# Reading a minibinder's interface with a plant polygalacturonase

The starting design is an 83-residue minibinder that lays its first strand alongside a strand of the target, a polygalacturonase from rosids. Its other strands cover a neighbouring target helix, while its own helix rests on the opposite side of the paired strands.

Target: MEKRLNTKAFKAAVDHLSKSASDGGAQLIVPPGKWLTGSFNLTSNFTLFLRKDAVILGTQDESEWPLLPALPSYGGGRYSPDGRFNSLVFGTNLTDVVITGNNGTIDGQGAPWWDKFHKGLFNVTRPYLIEILYSNHIQISNLTLLNSPSWHVHPIYSSNITIQGLTILAQLTFLTQMGLTPTRVHKLESKTVT

Starting design: MSIIDRVLEISEKLERKLKEERRRERGDDDDDDVDVIVVAVEPHPRKGGNWRFRFFFFFEKEDDGDVDFVTYEVEEDEEEEEE

Predicted structure:
């Protein structure tokens, strides 16, 4: 049985911050607890920080992951002719974004997504946990990422990306079918992947 | 102390204050504690290296589950730097 859905609160908080520019940037703090949510988008000059014992829990309700149309040609990239799900933590055309924490967790609850995929029941691209497109100066660090519906981190067509201190875990059946998504960045710094 | 560390410390104190204020307003027991889902923060640097913060604590309304928030404004004083 899934917990209460919190998508509205996450979206409202980011929307509020995107309208109120701050000289010191904007920050969204996730307190300890398991917070069931669907997709939400980030904004520029922004930090998402997951406290110790904070869990962002991706809902298994597909309607909470909006379908996106095929993208116009931004250098020829496409998600799918039939569409794609918006990823759990999504950003595009951003600058100066930090996604980090005190080893907080993002859990995609991917098993039902993989089950439907293996049954041939999807005609659109499955979502990722963290997806950043056409962005610059991005840091993703100090988090545990669990059981994505597809790939865990997808920073593409972006520059000055730092990925550090991530723990990425998935069920073995996911791993035999996933592989890692290639990253297209101009500058990529990584220190440790486990 | 970094800006995020300052934010985290203040946020924890304000969350406790918010929950106590909500309990007093309702006269309710522990069962009706509000769940703070996320905290949005706008830090503003001030002269002298101090900060002003605006905090927005997001939670679900009791009656229909819609989202609401409470705002706190906090200014740091230089006098606390001594010792």
């Amino acid at each position: 049985m899934e917990k209460r859905l919190n998508t509205k609160a996450f979206k409202a908080a980011v929307d509020h911050l995107s309208k109120s520019a701050s000289d010191g940037g904007a920050q969204l703090i996730v307190p300890p607890g398991k917070w069931l949510t669907g997709s939400f988008n980030l904004t520029s000059n922004f930090t998402l920080f997951l406290r110790k014992d904070a869990v962002i829990l991706g809902t298994q309700d597909e309607s909470e992951w909006p379908l996106l149309p095929a993208l116009p040609s931004y250098g020829g990239g496409r998600y799918s002719p039939d569409g794609r799900f918006n990823s759990l933590v999504f950003g595009t055309n951003l600058t100066d974004v930090v996604i980090t924490g005190n080893n907080g967790t993002i859990d995609g609850q991917g098993a039902p997504w993989w089950d439907k995929f293996h049954k041939g029941l999807f005609n659109v691209t499955r979502p990722y946990l963290i997806e950043i497109l056409y962005s610059n100066h991005i840091q993703i660090s100090n988090l545990t990422l669990l059981n994505s519906p597809s790939w865990h981190v997808h920073p593409i067509y972006s520059s000055n990306i730092t990925i550090q201190g991530l723990t990425i875990l998935a069920q073995l059946t996911f791993l035999t079918q996933m592989g890692l998504t290639p990253t297209r960045v101009h500058k990529l710094e990584s220190k440790t992947v486990t | 102390m970094s800006i995020i560390d300052r934010v985290l410390e203040i946020s924890e104190k304000l969350e406790r204050k918010l929950k106590e204020e909500r309990r007093r307003e309702r006269g309710d027991d522990d069962d009706d504690d509000v769940d703070v889902i996320v905290v949005a923060v706008e830090p503003h640097p001030r002269k002298g290296g101090n900060w002003r913060f605006r905090f927005f604590f997001f939670f679900e309304k009791e009656d229909d589950g819609d989202v609401d928030f409470v705002t706190y404004e906090v200014e740091e004083d230089e006098e606390e730097e001594e010792e």

All structures here are computer models, and every effect on binding is a prediction drawn from evaluating them, not a measurement.

Binder V39 and V41 form backbone hydrogen bonds with target I29 and Q27. Binder I37, V38 and F58 supply hydrophobic packing, and binder D35 forms a salt bridge with target R4. Each round mutates the incumbent, the best design so far. Residues belong to the binder unless marked as the target's.

## The edges of the binder's sheet

Problem: Round 1 makes the loop mutation D66->Q. Does removing this charge matter?

Solution: Predicted binding is essentially unchanged, and the starting design stays. D66 only grazes target K8, and glutamine finds no lasting partner, so there is probably little to lose here.

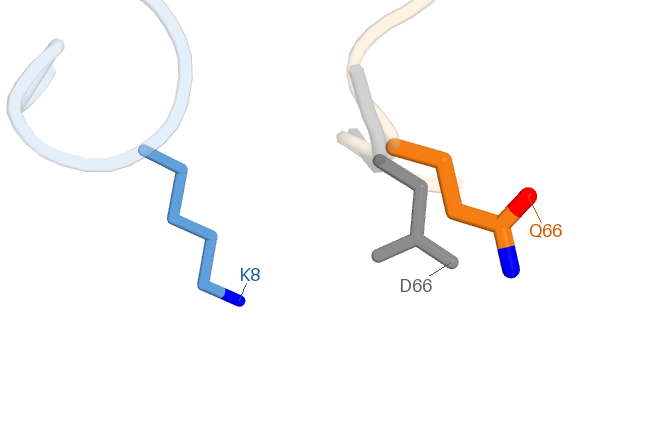
D66->Q near target K8, with the old side chain gray, the new one orange and target residues blue. Each close-up shows one of several predicted models, with close polar atoms joined by dashes; the text counts only contacts that most of the models share.

Problem: What does H44->N/F69->E, in strands 1 and 3, do in round 2?

Solution: The pair is predicted to impair binding severely. N44 gives up a faint contact with target D23. E69 still lies against target H16 and adds a hydrogen bond, but the D35 salt bridge disappears. The aromatic ring may suit H16 better, though either mutation could be responsible.

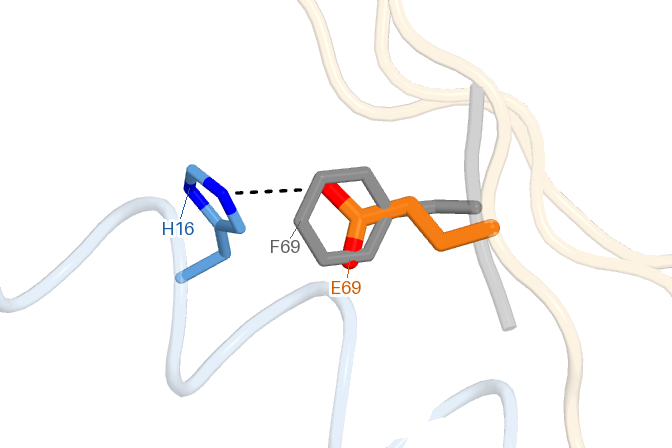
F69->E beside target H16.

Problem: Round 3 tries P45->K at the end of strand 1. What follows?

Solution: Binding is predicted to stay about level, so the incumbent remains. Proline rests against target D23, whereas lysine hardly reaches it. Placing opposite charges near each other does not guarantee a salt bridge.

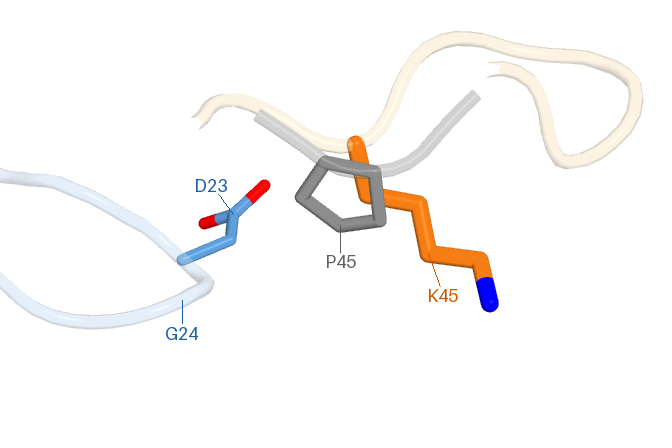
P45->K with target D23 and G24.

## The central strands and the binder's helix

Problem: How does V38->D/F58->Y, in strands 1 and 2, fare in round 4?

Solution: It is predicted to impair binding greatly, and no reliable pose emerges. V38 had nestled against target F10 and L28, and F58 against target A12, A13 and H16. Burying a carboxylate among hydrophobic groups is a plausible cost, but the tyrosine's added hydroxyl cannot be cleared of blame.

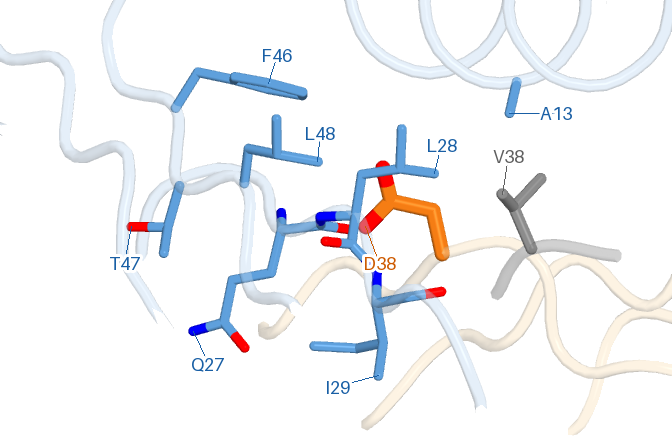
V38->D laid onto the incumbent's pose, near target A13, Q27, L28 and I29.

Problem: Round 5 brings L8->F/F56->H, in the helix and strand 2. Better, worse or neither?

Solution: These mutations are predicted to impair binding sharply. F8 keeps leucine's neighbours, target I29, F49 and R51, but loses the backbone hydrogen bond to R51. H56 keeps contact with target H16 and gains a hydrogen bond. Extra bulk at 8 or extra polarity at 56 could be the cause.

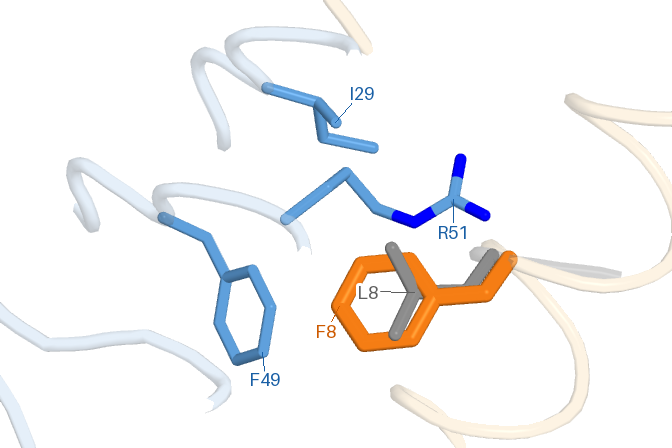
L8->F among target I29, F49 and R51.

Problem: What happens with E12->N/V36->A, in the helix and the loop before strand 1, in round 6?

Solution: The combination is predicted to impair binding heavily, leaving no dependable pose. E12 had only brushed target R51, and V36 target P31 and W35. Such light contacts do not explain the loss.

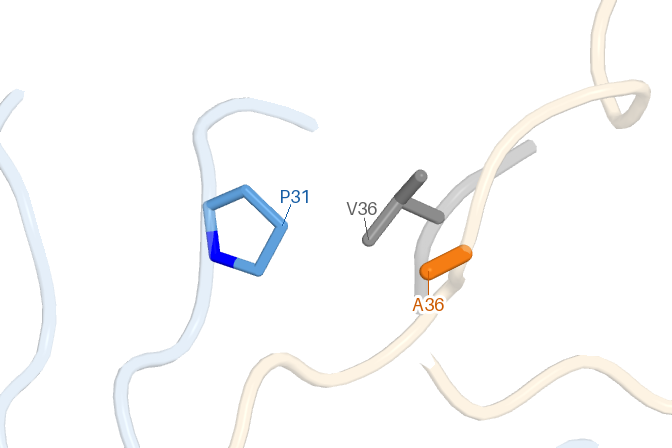
V36->A near target P31.

## The two ends of the paired strand

Problem: Round 7 changes both ends of strand 1 with D35->R/P43->M. What is the result?

Solution: This is predicted to impair binding greatly. R35 still touches target W35 but cannot keep the salt bridge to target R4. M43 lies against target G25 and A26, and its backbone bonds to G25 in place of target S22 and G24. L8 also leaves target I29 and F49. This round alone cannot separate the two mutations.

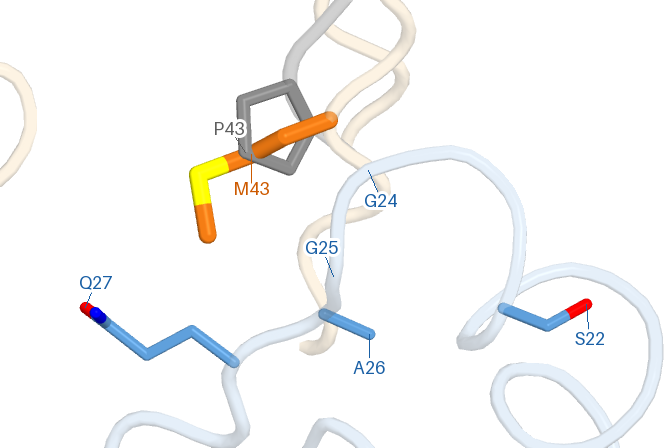
P43->M beside target S22, G24, G25, A26 and Q27.

Problem: Round 8 reverses two charges with E42->K/E60->R, in strand 1 and a loop. How does the design respond?

Solution: The pair is predicted to improve binding and becomes the incumbent. K42 keeps glutamate's packing on target L17 and hydrogen bond to target S20, and adds a bond to the S20 backbone. R60 gives up a salt bridge with target R4, now a like-charged neighbour, but bonds to target N6 and the backbone of target L5. Long hydrogen-bond donors may suit these loops, although neither mutation can claim the gain alone.

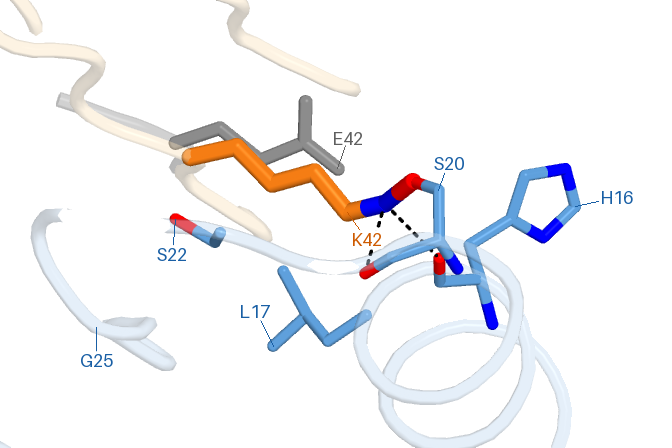
E42->K near target H16, L17, S20 and S22.

## The faces of the target's helix and strand

Problem: In round 9, what does F58->L do in strand 2?

Solution: It is predicted to impair binding drastically, with no convincing pose. The phenylalanine had covered target A12, A13 and H16. Small alanines leave room for a broad, flat ring, which leucine probably cannot replace despite being hydrophobic.

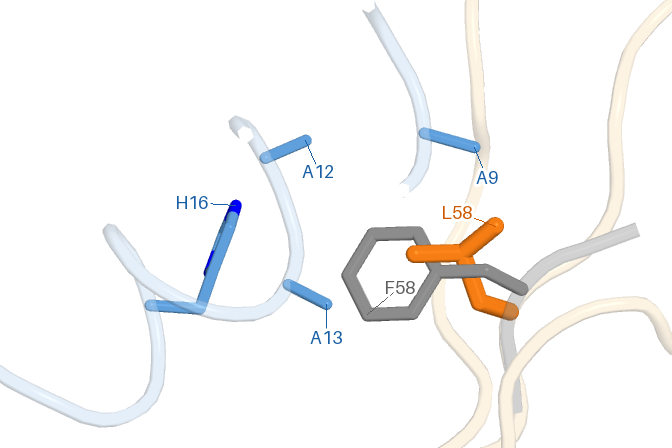
F58->L facing target A9, A12, A13 and H16.

Problem: Round 10 lengthens a helix residue and a strand 1 residue with D5->E/V39->I. Does anything change?

Solution: Predicted binding hardly moves, and the mutations are not kept. Position 5 has no stable target contact either way. I39 preserves the backbone bond to target I29, which needs no particular side chain. E12 and E15 gain salt bridges to target R51, while L8 loses its bond to that residue.

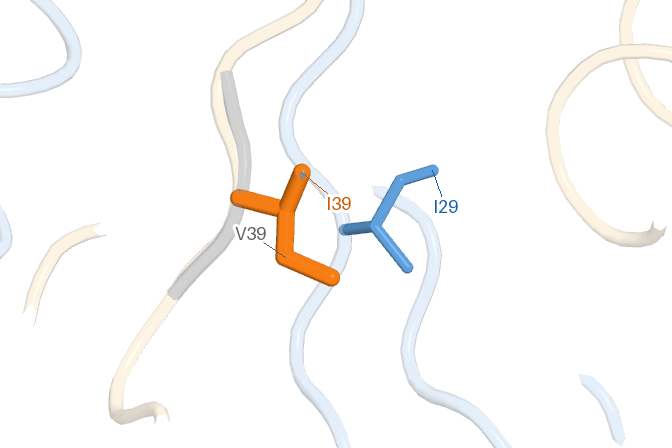
V39->I beside target I29.

Problem: What comes of F58->D/D66->E in round 11?

Solution: It is predicted to impair binding severely, and the pose becomes uncertain. D66 had no steady partner, whereas F58 covered the target helix. Since even leucine fails there, a small charged residue at 58 is the likelier cause.

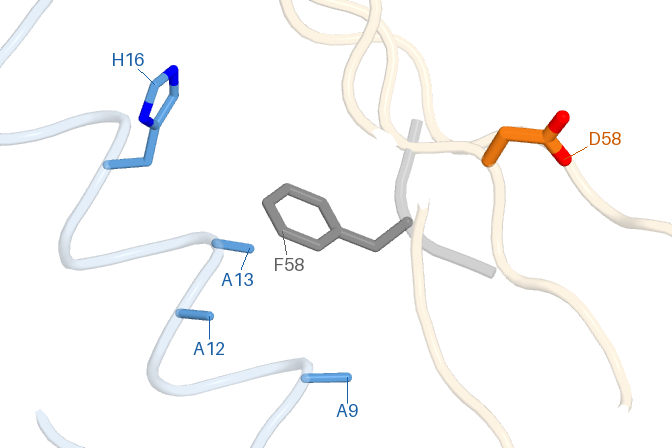
F58->D facing target A9, A12, A13 and H16.

Problem: Round 12 makes the helix mutation E15->N. What is its effect?

Solution: This is predicted to impair binding greatly, and no trustworthy pose is found. E15 scarcely meets target P31, so its contacts offer no explanation. Asparagine is less favourable in helices and might unsettle the binder, but that is conjecture.

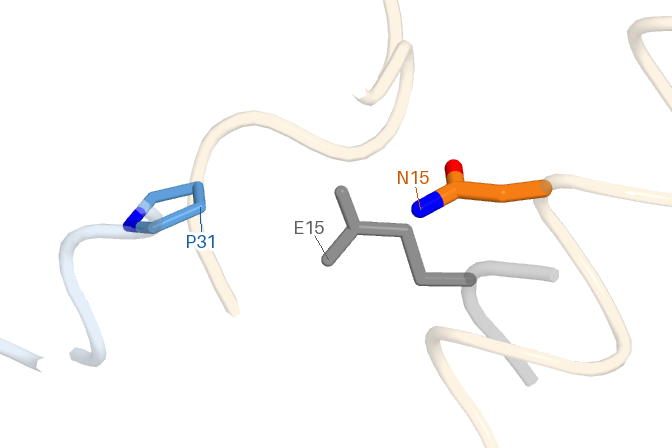
E15->N laid onto the incumbent's pose, near target P31.

Problem: Round 13 removes one carbon from strand 1 with I37->V. What does that do?

Solution: The mutation is predicted to impair binding sharply. Isoleucine reaches target N6, A9, F10 and W35, while valine retains only W35. L8, A40 and K42 also lose contacts, suggesting that filling this pocket helps seat the whole binder.

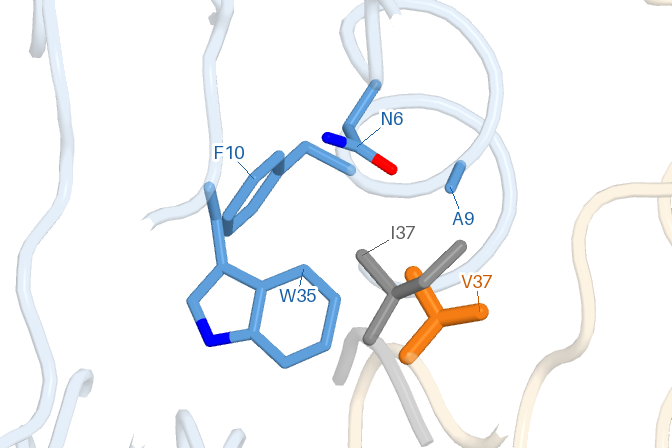
I37->V among target N6, A9, F10 and W35.

## Along strand 1 and its flanks

Problem: How does P43->Y, in strand 1, fare in round 14?

Solution: It is predicted to improve binding, and Y43 joins K42 and R60 in the incumbent. Proline touched target G24 and Q27, with a backbone bond to target S22. Tyrosine spreads over target G24, G25, A26 and Q27, hydrogen-bonds to Q27 and pairs its backbone with G25. Glycines leave space for a large side chain, and replacing proline frees a backbone NH; both may help.

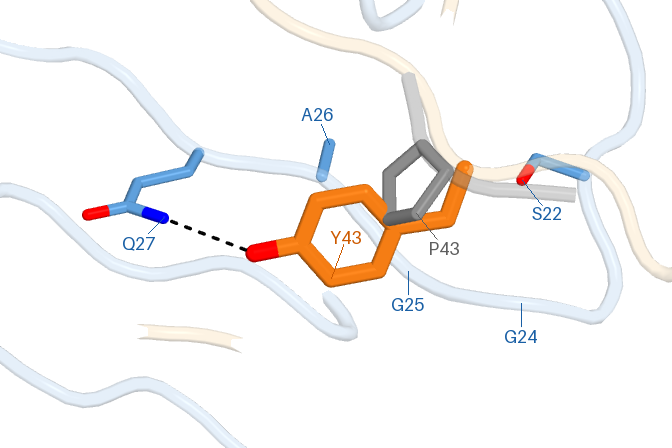
P43->Y beside target S22, G24, G25, A26 and Q27.

Problem: Round 15 combines D35->R/V39->I. What is the outcome?

Solution: Together they are predicted to impair binding heavily, with no reliable pose. D35 had paired with target R4, and V39 with the backbone of target I29. Because I39 is tolerated in round 10, suspicion falls mainly on the arginine.

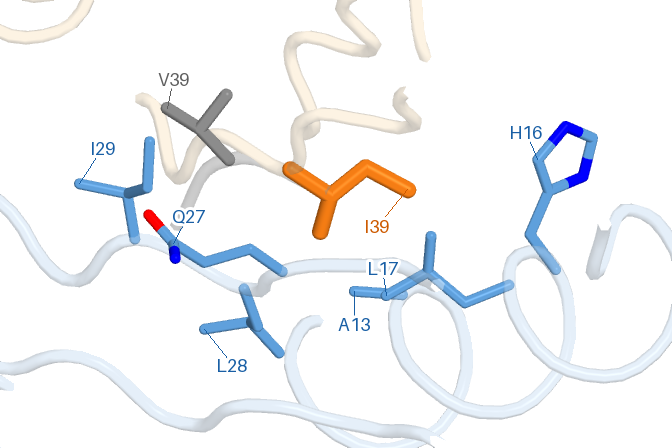
V39->I near target A13, L17, Q27, L28 and I29.

Problem: Round 16 tries Y43->M. Does the kind of side chain matter here?

Solution: Predicted binding is about the same, and tyrosine stays. Methionine loses the hydrogen bond to target Q27 but still covers target G24, G25 and A26, with backbone bonds to target S22, G24 and G25. A ring therefore seems optional, and M43 is an unlikely culprit in round 7.

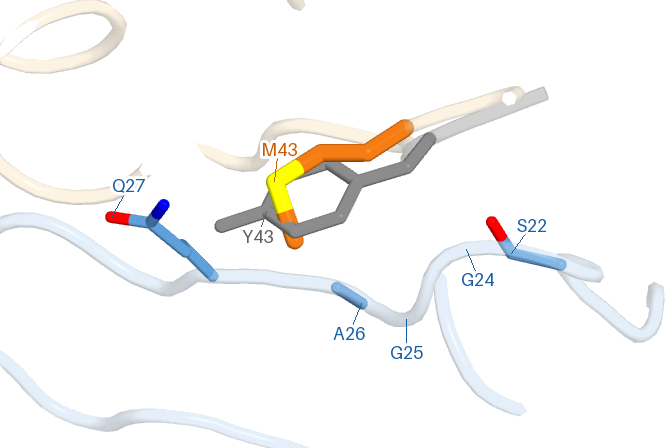
Y43->M beside target S22, G24, G25, A26 and Q27.

Problem: What does D35->R do by itself in round 17?

Solution: Alone, it is predicted to impair binding greatly. Arginine keeps contact with target W35 and bonds to the backbone of target K34, but the salt bridge to target R4 is gone. The binder shifts, and I4 and L8 lose contacts. Losing this charge pair could also account for rounds 7 and 15.

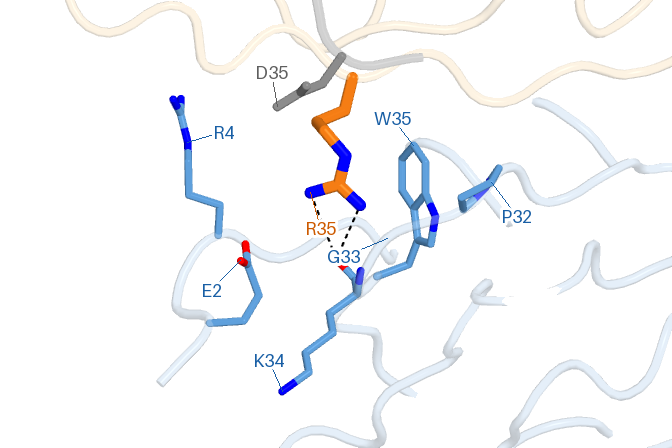
D35->R near target R4, K34 and W35.

Problem: Round 18 makes S11->G/V39->I, in the helix and strand 1. How does it compare?

Solution: The pair is predicted to impair binding severely. S11 lightly touches target I29 and R51, while glycine has no steady contact. I39 loses the backbone bond to target I29. Given round 10, glycine loosening the helix is a reasonable guess, but it is not tested alone.

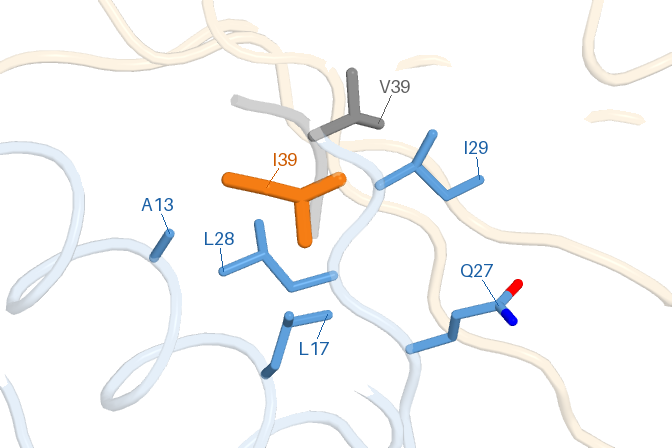
V39->I near target A13, L17, Q27, L28 and I29.

## The interface as a whole

The best design carries E42->K/P43->Y/E60->R. It is predicted to bind better than the start, and its interface is modelled with confidence.

Final design: MSIIDRVLEISEKLERKLKEERRRERGDDDDDDVDVIVVAVKYHPRKGGNWRFRFFFFFRKEDDGDVDFVTYEVEEDEEEEEE

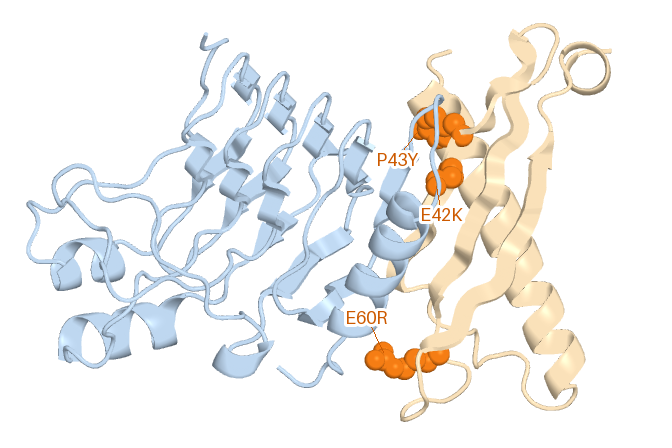
The final complex, with the target pale blue, the binder pale orange and side chains that differ from the start as orange spheres.

The predictions favor a binder strand that pairs through V39 and V41 with target I29 and Q27, flanked by well-fitted hydrophobic residues. The clearest preferences are isoleucine at 37 for the pocket around target F10 and W35, phenylalanine at 58 over the target helix, and aspartate at 35 opposite target R4. Position 43 suits tyrosine or methionine against the target's glycine loop. K42 and R60, tested only together, offer hydrogen-bond donors to the loops at either end of the target helix.

The predictions argue against shrinking I37 or F58, placing arginine at 35, or putting asparagine at 15. Evidence from paired mutations also advises keeping L8, V38, F56 and F69, and keeping glycine out of position 11. Positions 5, 45 and 66 look more forgiving. An added hydrogen bond or salt bridge does not by itself ensure better predicted binding.